# Antibody design against a Myxococcia TonB C-terminal domain

A loop tyrosine marks this site on a TonB C-terminal domain-containing protein from Myxococcia. It follows two prolines, a leucine and a glutamate, a stretch that offers an antibody Fv nonpolar surface, backbone hydrogen bonds and a negative charge. All structures and binding effects here, however plausible, are computed rather than measured.

Target sequence: MTPPVLVAGPPLEYTQQALDREVEGVMVVECMVAVDGTVHACRVLKSLPFMDRTVVENLEHRRYKPATLGGKSLDVQYTFTIRLKIPR

Starting Fv: VH: EVQLVESGGGLVQPGGSLRLSCAASGFTYRNYSMHWVRQAPGKGLEWVAGINTNVDETYYADSVKGRFTISADTSKNTAYLQMNSLRAEDTAVYYCARASITRSYFLDYWGQGTLVTVSS VL: DIQMTQSPSSLSASVGDRVTITCRASQFVNSKYLAWYQQKPGKAPKLLIYGASSLQSGVPSRFSGSGSGTDFTLTISSLQPEDFATYYCQQSWNYPSTFGQGTKVEIK

The two are predicted to dock like this:
Amino acid sequence: MTPPVLVAGPPLEYTQQALDREVEGVMVVECMVAVDGTVHACRVLKSLPFMDRTVVENLEHRRYKPATLGGKSLDVQYTFTIRLKIPR
Amino acid sequence: EVQLVESGGGLVQPGGSLRLSCAASGFTYRNYSMHWVRQAPGKGLEWVAGINTNVDETYYADSVKGRFTISADTSKNTAYLQMNSLRAEDTAVYYCARASITRSYFLDYWGQGTLVTVSS
Amino acid sequence: DIQMTQSPSSLSASVGDRVTITCRASQFVNSKYLAWYQQKPGKAPKLLIYGASSLQSGVPSRFSGSGSGTDFTLTISSLQPEDFATYYCQQSWNYPSTFGQGTKVEIK
């Protein structure tokens, strides 16, 4: 089984609130990646302050080459790990 | 006062390499992604590469993918463009520019550019 | 990739004229990620409009932007001699980010 591969999407934006509070860490978000390459039905498994909506919206605007099994595309539930850091 | 100062341009033979630098000052560097945009003589603007160190993401135009590498040293407030396997069509003025990571990545300040000439 | 096509490629107009430049995307662009730039000869580009319609600080109010989806417009309500320049649209909705080919505005 081949995993989904990112093709296109908008840049991730920090909210001003998260940036001002120097929020950093790992978010974990689980979404469906459909055979048409769209992302939907996202659920935040590990949250960061002020970032949940922005990250989910970013993921939902991405386009993927869908997952395949035996050369055929299929819908998959995929776990996204988003690392946010404030460089020192 | 915001400043972006490009350096490292020059004359290079086809197949050669150059490293461009963009030294930034006058703003909180971590609030911005850094970008390179080039303009061939008499031609339009072409976005080349971008880096967002807050998410460890780099992005490239198809025309440079595999040949150019963008990087940043946040301790020096400096972005770099390593250009390998240079071709005549890479001849351009290279601008660095910044975009706020909270405002949809508009290039709100640009440097004055550095000229790269790729010629035999 | 999203291709941005500007119209016209060039124009000449008189001081005081209303000038309209269009930018068409090959696919949907969220207007928050659409910008317009002005470039004068020998100078770096300067941001005019962000988010399709928001005026950047220090830009004269005769500049305005509108549009959504695939069709965007930059308008100069009363052309001034200092507006002689080339204008570019840019989308940053999907990487790679792309510019239109530019519109050169000449003052008669």
């Amino acid at each position: 089984m081949t995993p989904p591969v990112l093709v296109a999407g908008p840049p991730l934006e920090y909210t001003q609130q998260a940036l001002d509070r120097e929020v950093e860490g790992v978010m974990v978000v689980e979404c469906m990646v459909a055979v048409d390459g769209t992302v939907h039905a996202c659920r935040v498994l590990k949250s960061l302050p002020f970032m949940d909506r922005t990250v989910v919206e970013n993921l939902e605007h991405r386009r993927y080459k869908p997952a395949t099994l035996g050369g055929k595309s299929l819908d998959v539930q995929y776990t996204f790990t988003i690392r946010l850091k404030i460089p020192r | 006062e915001v400043q972006l100062v490009e350096s490292g341009g020059g004359l290079v033979q086809p197949g050669g390499s150059l490293r461009l630098s963009c030294a930034a000052s006058g703003f909180t560097y971590r609030n911005y992604s850094m970008h390179w945009v080039r303009q061939a003589p008499g031609k339009g603007l072409e976005w080349v590469a971008g880096i967002n160190t807050n998410v460890d993401e780099t992005y490239y135009a198809d025309s440079v993918k595999g040949r150019f590498t963008i990087s940043a040293d946040t301790s020096k407030n400096t972005a770099y463009l390593q250009m390998n396997s240079l071709r005549a069509e890479d001849t351009a003025v290279y601008y660095c520019a910044r975009a706020s990571i909270t405002r949809s990545y508009f290039l709100d300040y640009w440097g004055q550019g550095t000229l790269v000439t790729v010629s035999s | 990739d999203i291709q941005m096509t500007q119209s016209p490629s060039s124009l000449s107009a008189s001081v005081g004229d209303r000038v309209t430049i269009t930018c068409r995307a090959s696919q949907f662009v969220n207007s928050k990620y659409l910008a317009w730039y002005q470039q004068k000869p020998g100078k770096a580009p300067k941001l005019l409009i962000y988010g399709a319609s928001s005026l950047q600080s220090g830009v004269p109010s005769r500049f305005s932007g509108s549009g959504s989806g695939t069709d965007f417009t930059l308008t100069i309500s009363s052309l001034q001699p200092e507006d002689f320049a080339t204008y570019y649209c840019q989308q940053s909705w999907n990487y790679p980010s792309t510019f239109g080919q530019g519109t050169k505005v000449e003052i008669k």

Numbering is sequential along each chain. Binder residues are labelled heavy or light, and all others belong to the target.

At the start, heavy CDR3 runs along the target from Pro11 through Tyr14 to Gln16. The light chain covers Ala8 to Pro11 and reaches Glu13 and His61, while heavy CDR1 and CDR2 meet Leu12, Tyr14, Leu19, Glu22 and the tail from Lys85 to Pro87. Each candidate is made from, and compared with, the best design so far, called the baseline.

## Heavy CDR1, heavy CDR2 and light CDR3

The first candidate, heavy N54T/S104G, scores level with the starting design, which stays the baseline. Heavy Thr54 keeps the backbone pairing with Lys85 but loses asparagine's additional hydrogen bond, and the salt bridge from heavy Asp56 to Lys85 disappears. Heavy Gly104 holds Glu13 through its backbone alone. These polar contacts seem dispensable, or are offset by threonine's new contact with Pro87.

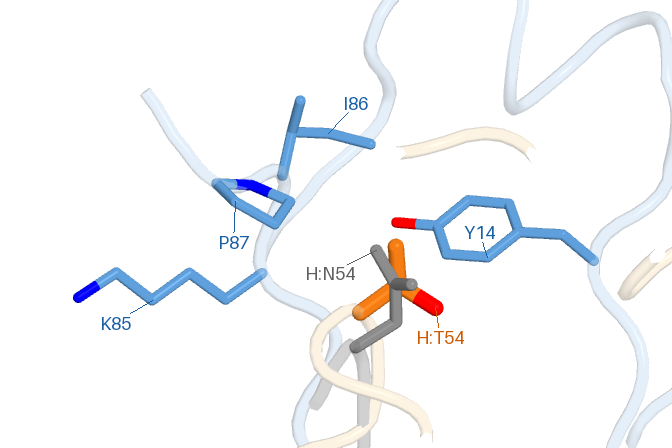
Heavy N54T near target Tyr14, Lys85 and Pro87, with the old side chain gray, the new one orange and target residues blue. In every panel, a dashed line is a polar contact in that particular model; a bond that most other predictions lack is treated as absent in the text.

Heavy N52D with light Y95V gives a large predicted loss. In the baseline, heavy Asn52 only grazes Leu12, while light Tyr95 rests against Pro11. The candidate cannot be placed reliably on the target, so explanations are tentative: valine may be a poor substitute for an aromatic ring against proline, or the added charge may be unwelcome.

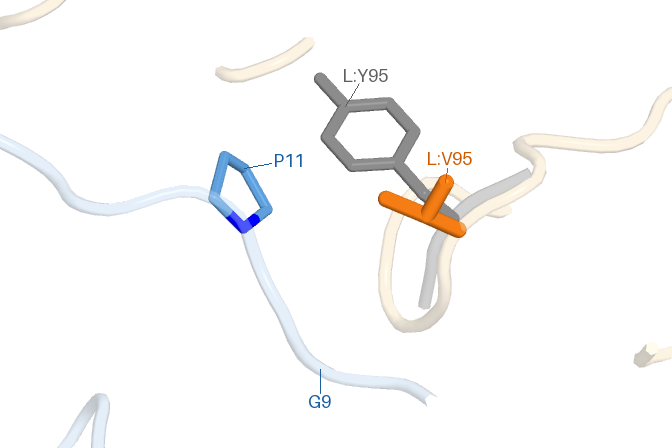
Light Y95V, overlaid on the baseline pose, beside target Gly9 and Pro11.

With heavy R30T and light W93V, computed binding goes down sharply. Heavy Arg30 normally forms a salt bridge with Glu22 and lies against Ile86 and Pro87, and light Trp93 covers Pro10 and His61. Short side chains probably cannot span those surfaces, but the new pose is uncertain and neither swap is isolated.

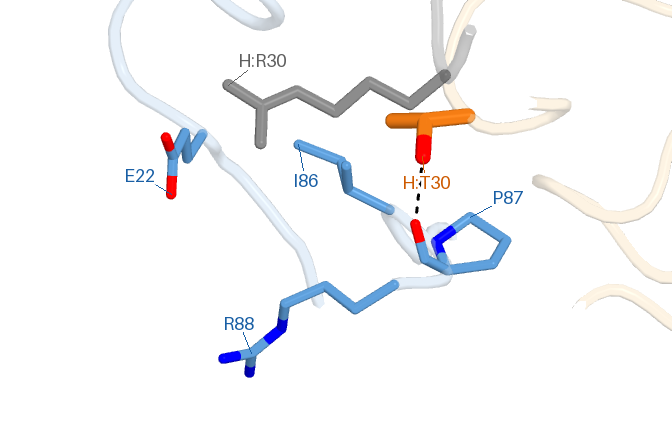
Heavy R30T among target Glu22, Ile86, Pro87 and Arg88.

## Heavy CDR3 and its neighbours along the target loop

Heavy T53E/S104H scores far above the baseline. Heavy His104 keeps serine's hydrogen bonds to Glu13 and adds packing against it, as a polar ring can. In CDR2, heavy Glu53 reaches Pro87, which threonine only brushes, and framework residue heavy Thr74 gains contact with Arg88. A closer fit at either location could explain the result, and both swaps carry forward.

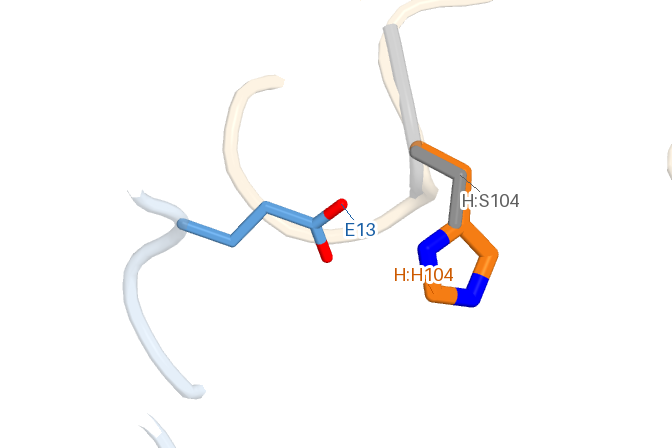
Heavy S104H beside target Glu13.

Predicted affinity decreases steeply for heavy I101M/T102S/R103K. Heavy Ile101 pairs its backbone with Tyr14 and nestles against Tyr14 and Leu19, whereas methionine is left with glancing contact. Heavy Ser102 keeps the hydrogen bond to Gln16 but leaves Tyr14, and heavy position 103 offers little before or after. Removing two beta-branched residues may loosen the extended shape that backbone pairing needs.

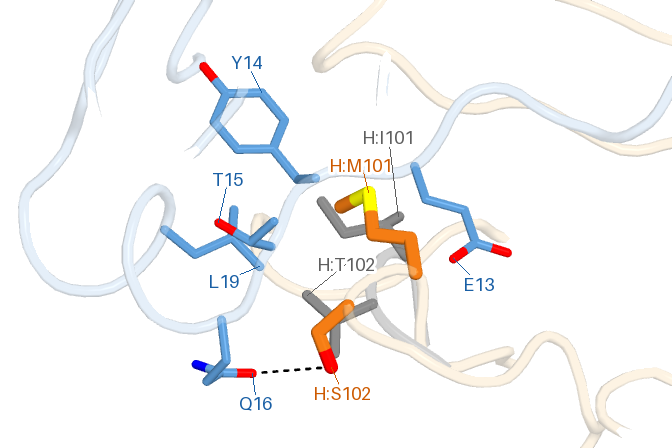
Heavy I101M/T102S along target Glu13, Tyr14, Gln16 and Leu19.

The candidate combining heavy E53S/Y105S with light Y33F/N94Q scores far below the baseline. Heavy Tyr105 spans Pro11 to Glu13 and hydrogen-bonds to the Leu12 backbone, little of which serine can reproduce. Light Phe33 lacks the hydroxyl that bonds to Glu13, light Gln94 loses the bond to the Gly9 backbone, and heavy Ser53 largely lets go of Pro87. The cost may well be shared.

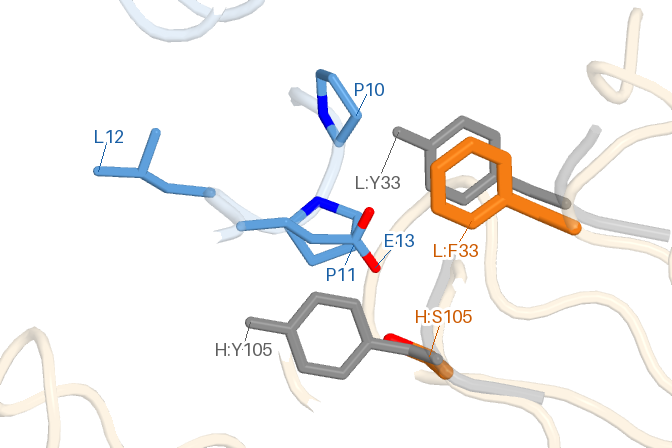
Heavy Y105S and light Y33F around target Pro10, Pro11, Leu12 and Glu13.

Heavy R30K plus light Y33A brings a large predicted loss. Heavy Lys30 preserves the Glu22 salt bridge, but light Ala33, in CDR1, gives up Glu13 and finds no lasting partner. Heavy Tyr105 also loses its hold on Leu12. This suggests that a large ring at light position 33 supports heavy CDR3, although the lysine may contribute to the loss.

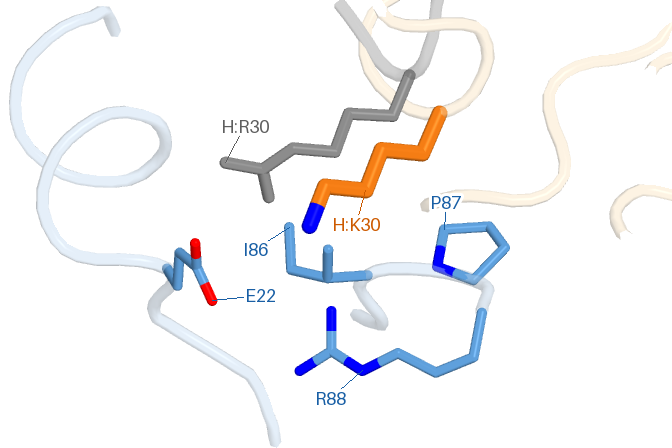
Heavy R30K with target Glu22, Ile86, Pro87 and Arg88.

For heavy R103Y/Y105D, computed binding goes down a long way. Heavy position 103 stays marginal with either side chain. Heavy Asp105 still meets Pro11 but loses Leu12 and puts a negative charge near Glu13. Repulsion and the missing ring are likely causes, and new contacts from heavy Val55 to Tyr14 and Leu84 do not compensate.

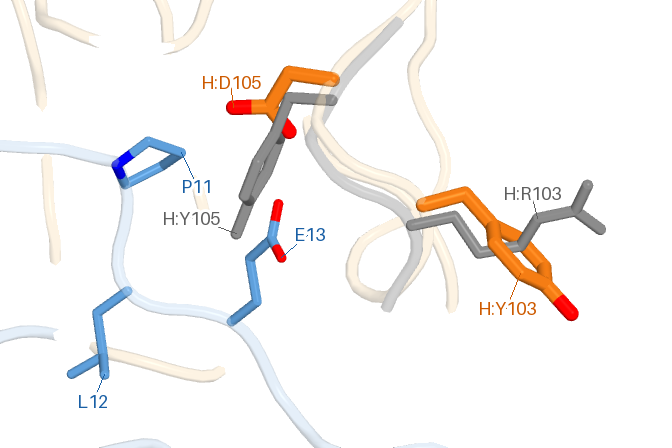
Heavy R103Y/Y105D facing target Pro11, Leu12 and Glu13.

Heavy T102D/D108S with light N94T scores far below the baseline. There, heavy Thr102 contacts Tyr14 and bonds to Gln16, light Asn94 bonds to the Gly9 backbone, and heavy Asp108 has no regular target partner. The swaps may disturb both ends of the contacted stretch, but no dependable model of the complex is available to show it.

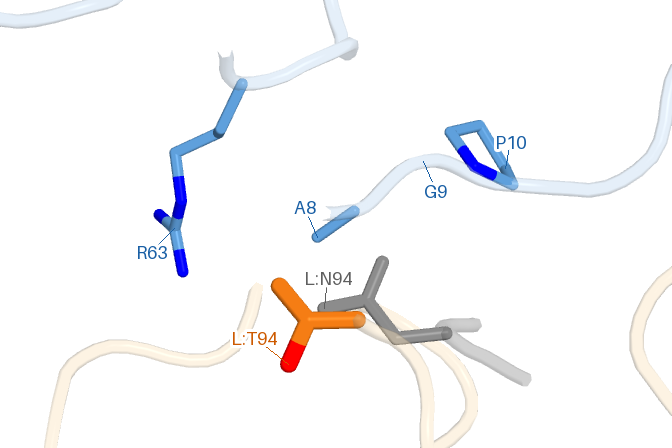
Light N94T near target Ala8, Gly9, Pro10 and Arg63.

Predicted affinity increases with heavy S100D/I101V and light Y33W/S92V, and all four swaps enter the baseline. Light Trp33 trades tyrosine's bond to Glu13 for contact with Pro10 and His61, rings that suit a broad indole. Heavy Val101, still beta-branched, keeps the Tyr14 backbone pairing despite less packing. Heavy Arg103 gains a backbone bond to Glu13, while heavy Thr102 gains Thr15 and loses its bond to Gln16. Heavy Asp100 and light Val92 make little or no contact, so tryptophan is a plausible but unproven source of the gain.

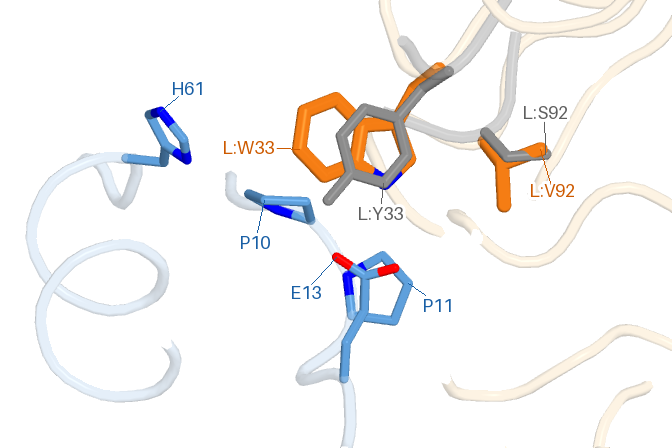
Light Y33W/S92V beside target Pro10, Pro11, Glu13 and His61.

## Heavy CDR2 between the target loop and tail

Heavy N54M with light N94D yields a predicted loss. Heavy Met54 keeps Tyr14 and the backbone pairing with Lys85, but drops Pro87 and the additional bond to Lys85. Light Asp94 retains asparagine's contacts. The lost Pro87 contact or the new charge near the Gly9 backbone could be responsible.

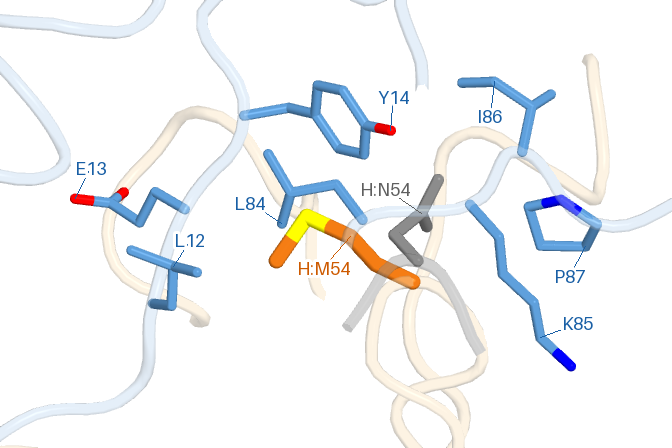
Heavy N54M amid target Tyr14, Leu84, Lys85 and Pro87.

Computed binding goes up for heavy N52I/N54Q with light Q56E, making this candidate the baseline. Heavy Gln54 keeps Tyr14, Pro87 and the Lys85 backbone pairing. Asparagine's additional bond and the heavy Asp56 salt bridge are lost, again suggesting that neither is essential. Heavy Ile52 only skims Pro11, and light Glu56 has no consistent contact. Elsewhere, heavy Arg30 gains a bond to the Leu19 backbone, and packing is added at Gln16 and Gly9. The swapped residues' own contacts do not explain the gain.

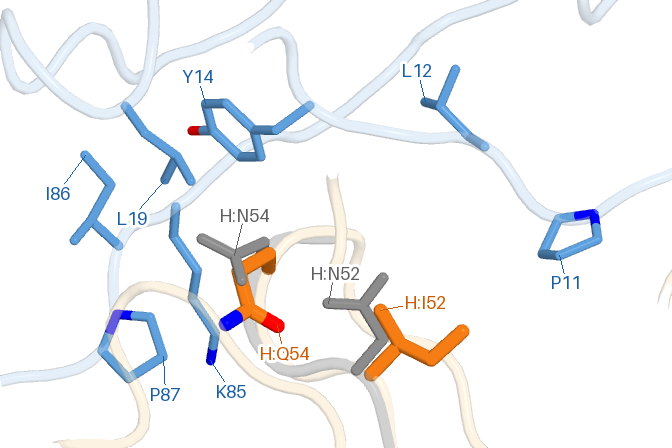
Heavy N52I/N54Q with target Pro11, Tyr14, Lys85 and Pro87.

Heavy Y59F/R103S leaves predicted affinity essentially unchanged and is not kept. Heavy Phe59 and heavy Ile52 settle against Pro11, while heavy Arg30 and heavy Thr102 shed some contact. Heavy Ser103 bonds to Glu13 just as arginine does, consistent with an interaction that uses only the binder's backbone.

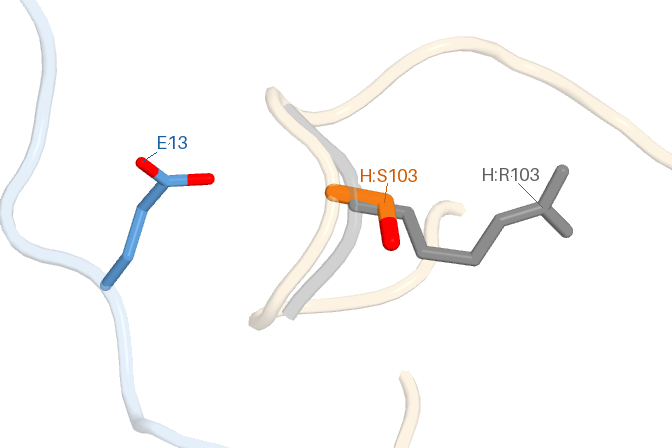
Heavy R103S next to target Glu13.

## The aromatic residues around the target's proline pair

Heavy R30Q/Y105P with light Y95T produces a large predicted loss. Glutamine cannot form the Glu22 salt bridge, and the other swaps remove two tyrosines from Pro11, including the one that bonds to Leu12. Proline may also distort heavy CDR3. These remain inferences from the baseline, since the candidate's placement is unresolved.

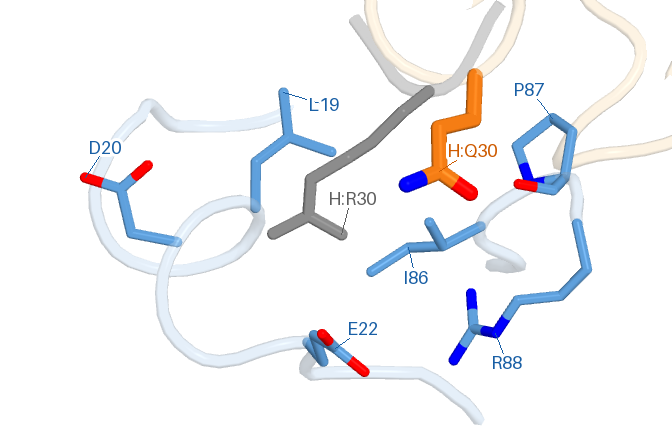
Heavy R30Q, superimposed on the baseline pose, near target Leu19, Glu22 and Ile86.

Pairing heavy V101N with light W93L sends computed binding far down. Asparagine may be less suited than valine to holding the backbone against Tyr14, and leucine lacks the flat face that light Trp93 presents to Pro10 and His61. The modelled complex is too uncertain to confirm either idea.

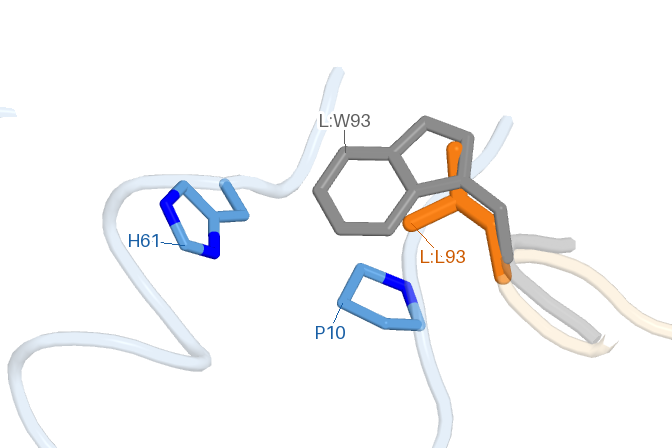
Light W93L, placed on the baseline pose, against target Pro10 and His61.

Heavy Y59W/Y105Q with light N94Q scores far below the baseline. Heavy Trp59 reaches Leu6 and Ala8, and heavy Gln105 keeps Pro11 and bonds to Glu13. However, heavy Gln105 abandons Leu12, light Gln94 loses the Gly9 bond, and heavy Arg103 and heavy His104 each give up an interaction with Glu13. The new contacts apparently cannot replace the original fit along the loop.

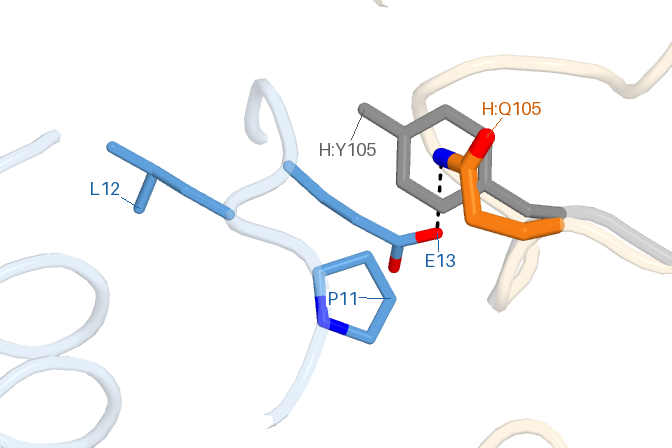
Heavy Y105Q alongside target Pro11, Leu12 and Glu13.

## The whole interface

The best design carries heavy N52I/T53E/N54Q/S100D/I101V/S104H and light Y33W/Q56E/S92V. It scores far above the start, and its interface is predicted with confidence.

Final Fv: VH: EVQLVESGGGLVQPGGSLRLSCAASGFTYRNYSMHWVRQAPGKGLEWVAGIIEQVDETYYADSVKGRFTISADTSKNTAYLQMNSLRAEDTAVYYCARADVTRHYFLDYWGQGTLVTVSS VL: DIQMTQSPSSLSASVGDRVTITCRASQFVNSKWLAWYQQKPGKAPKLLIYGASSLESGVPSRFSGSGSGTDFTLTISSLQPEDFATYYCQQVWNYPSTFGQGTKVEIK

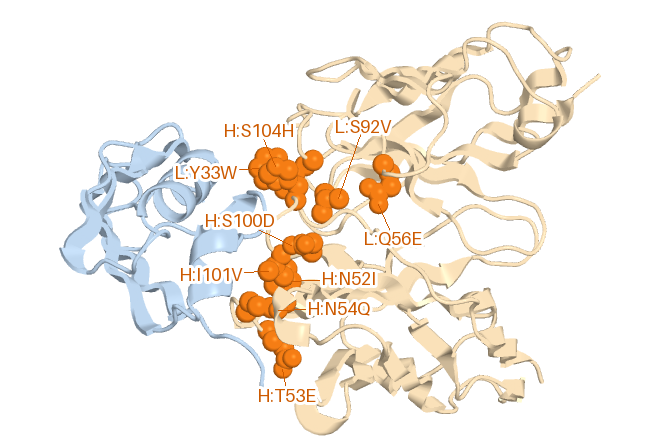
The final complex, with the target pale blue, the binder pale orange and side chains that differ from the start as orange spheres.

The predictions favor a binder that follows the target backbone from Gly9 to Tyr14 and surrounds the proline pair with aromatic rings. That means tryptophans at light 33 and 93 against Pro10, and tyrosines at light 95 and heavy 105 against Pro11, the latter also bonding to Leu12. They favor asparagine at light 94 for Gly9, beta-branched residues at heavy 101 and 102 beside Tyr14, and histidine at heavy 104 against Glu13. Toward the tail, the preferred arrangement has arginine at heavy 30 pairing with Glu22, and polar side chains at heavy 53 and 54 that reach Pro87.

Heavy 59 and 103 appear to allow some variation. The predictions argue against shrinking the aromatics around the prolines, placing an acid at heavy 105 near Glu13, or disturbing the backbone bonds to Gly9, Leu12 and Tyr14. Every candidate combines several swaps, so these preferences are best supported in the combinations described.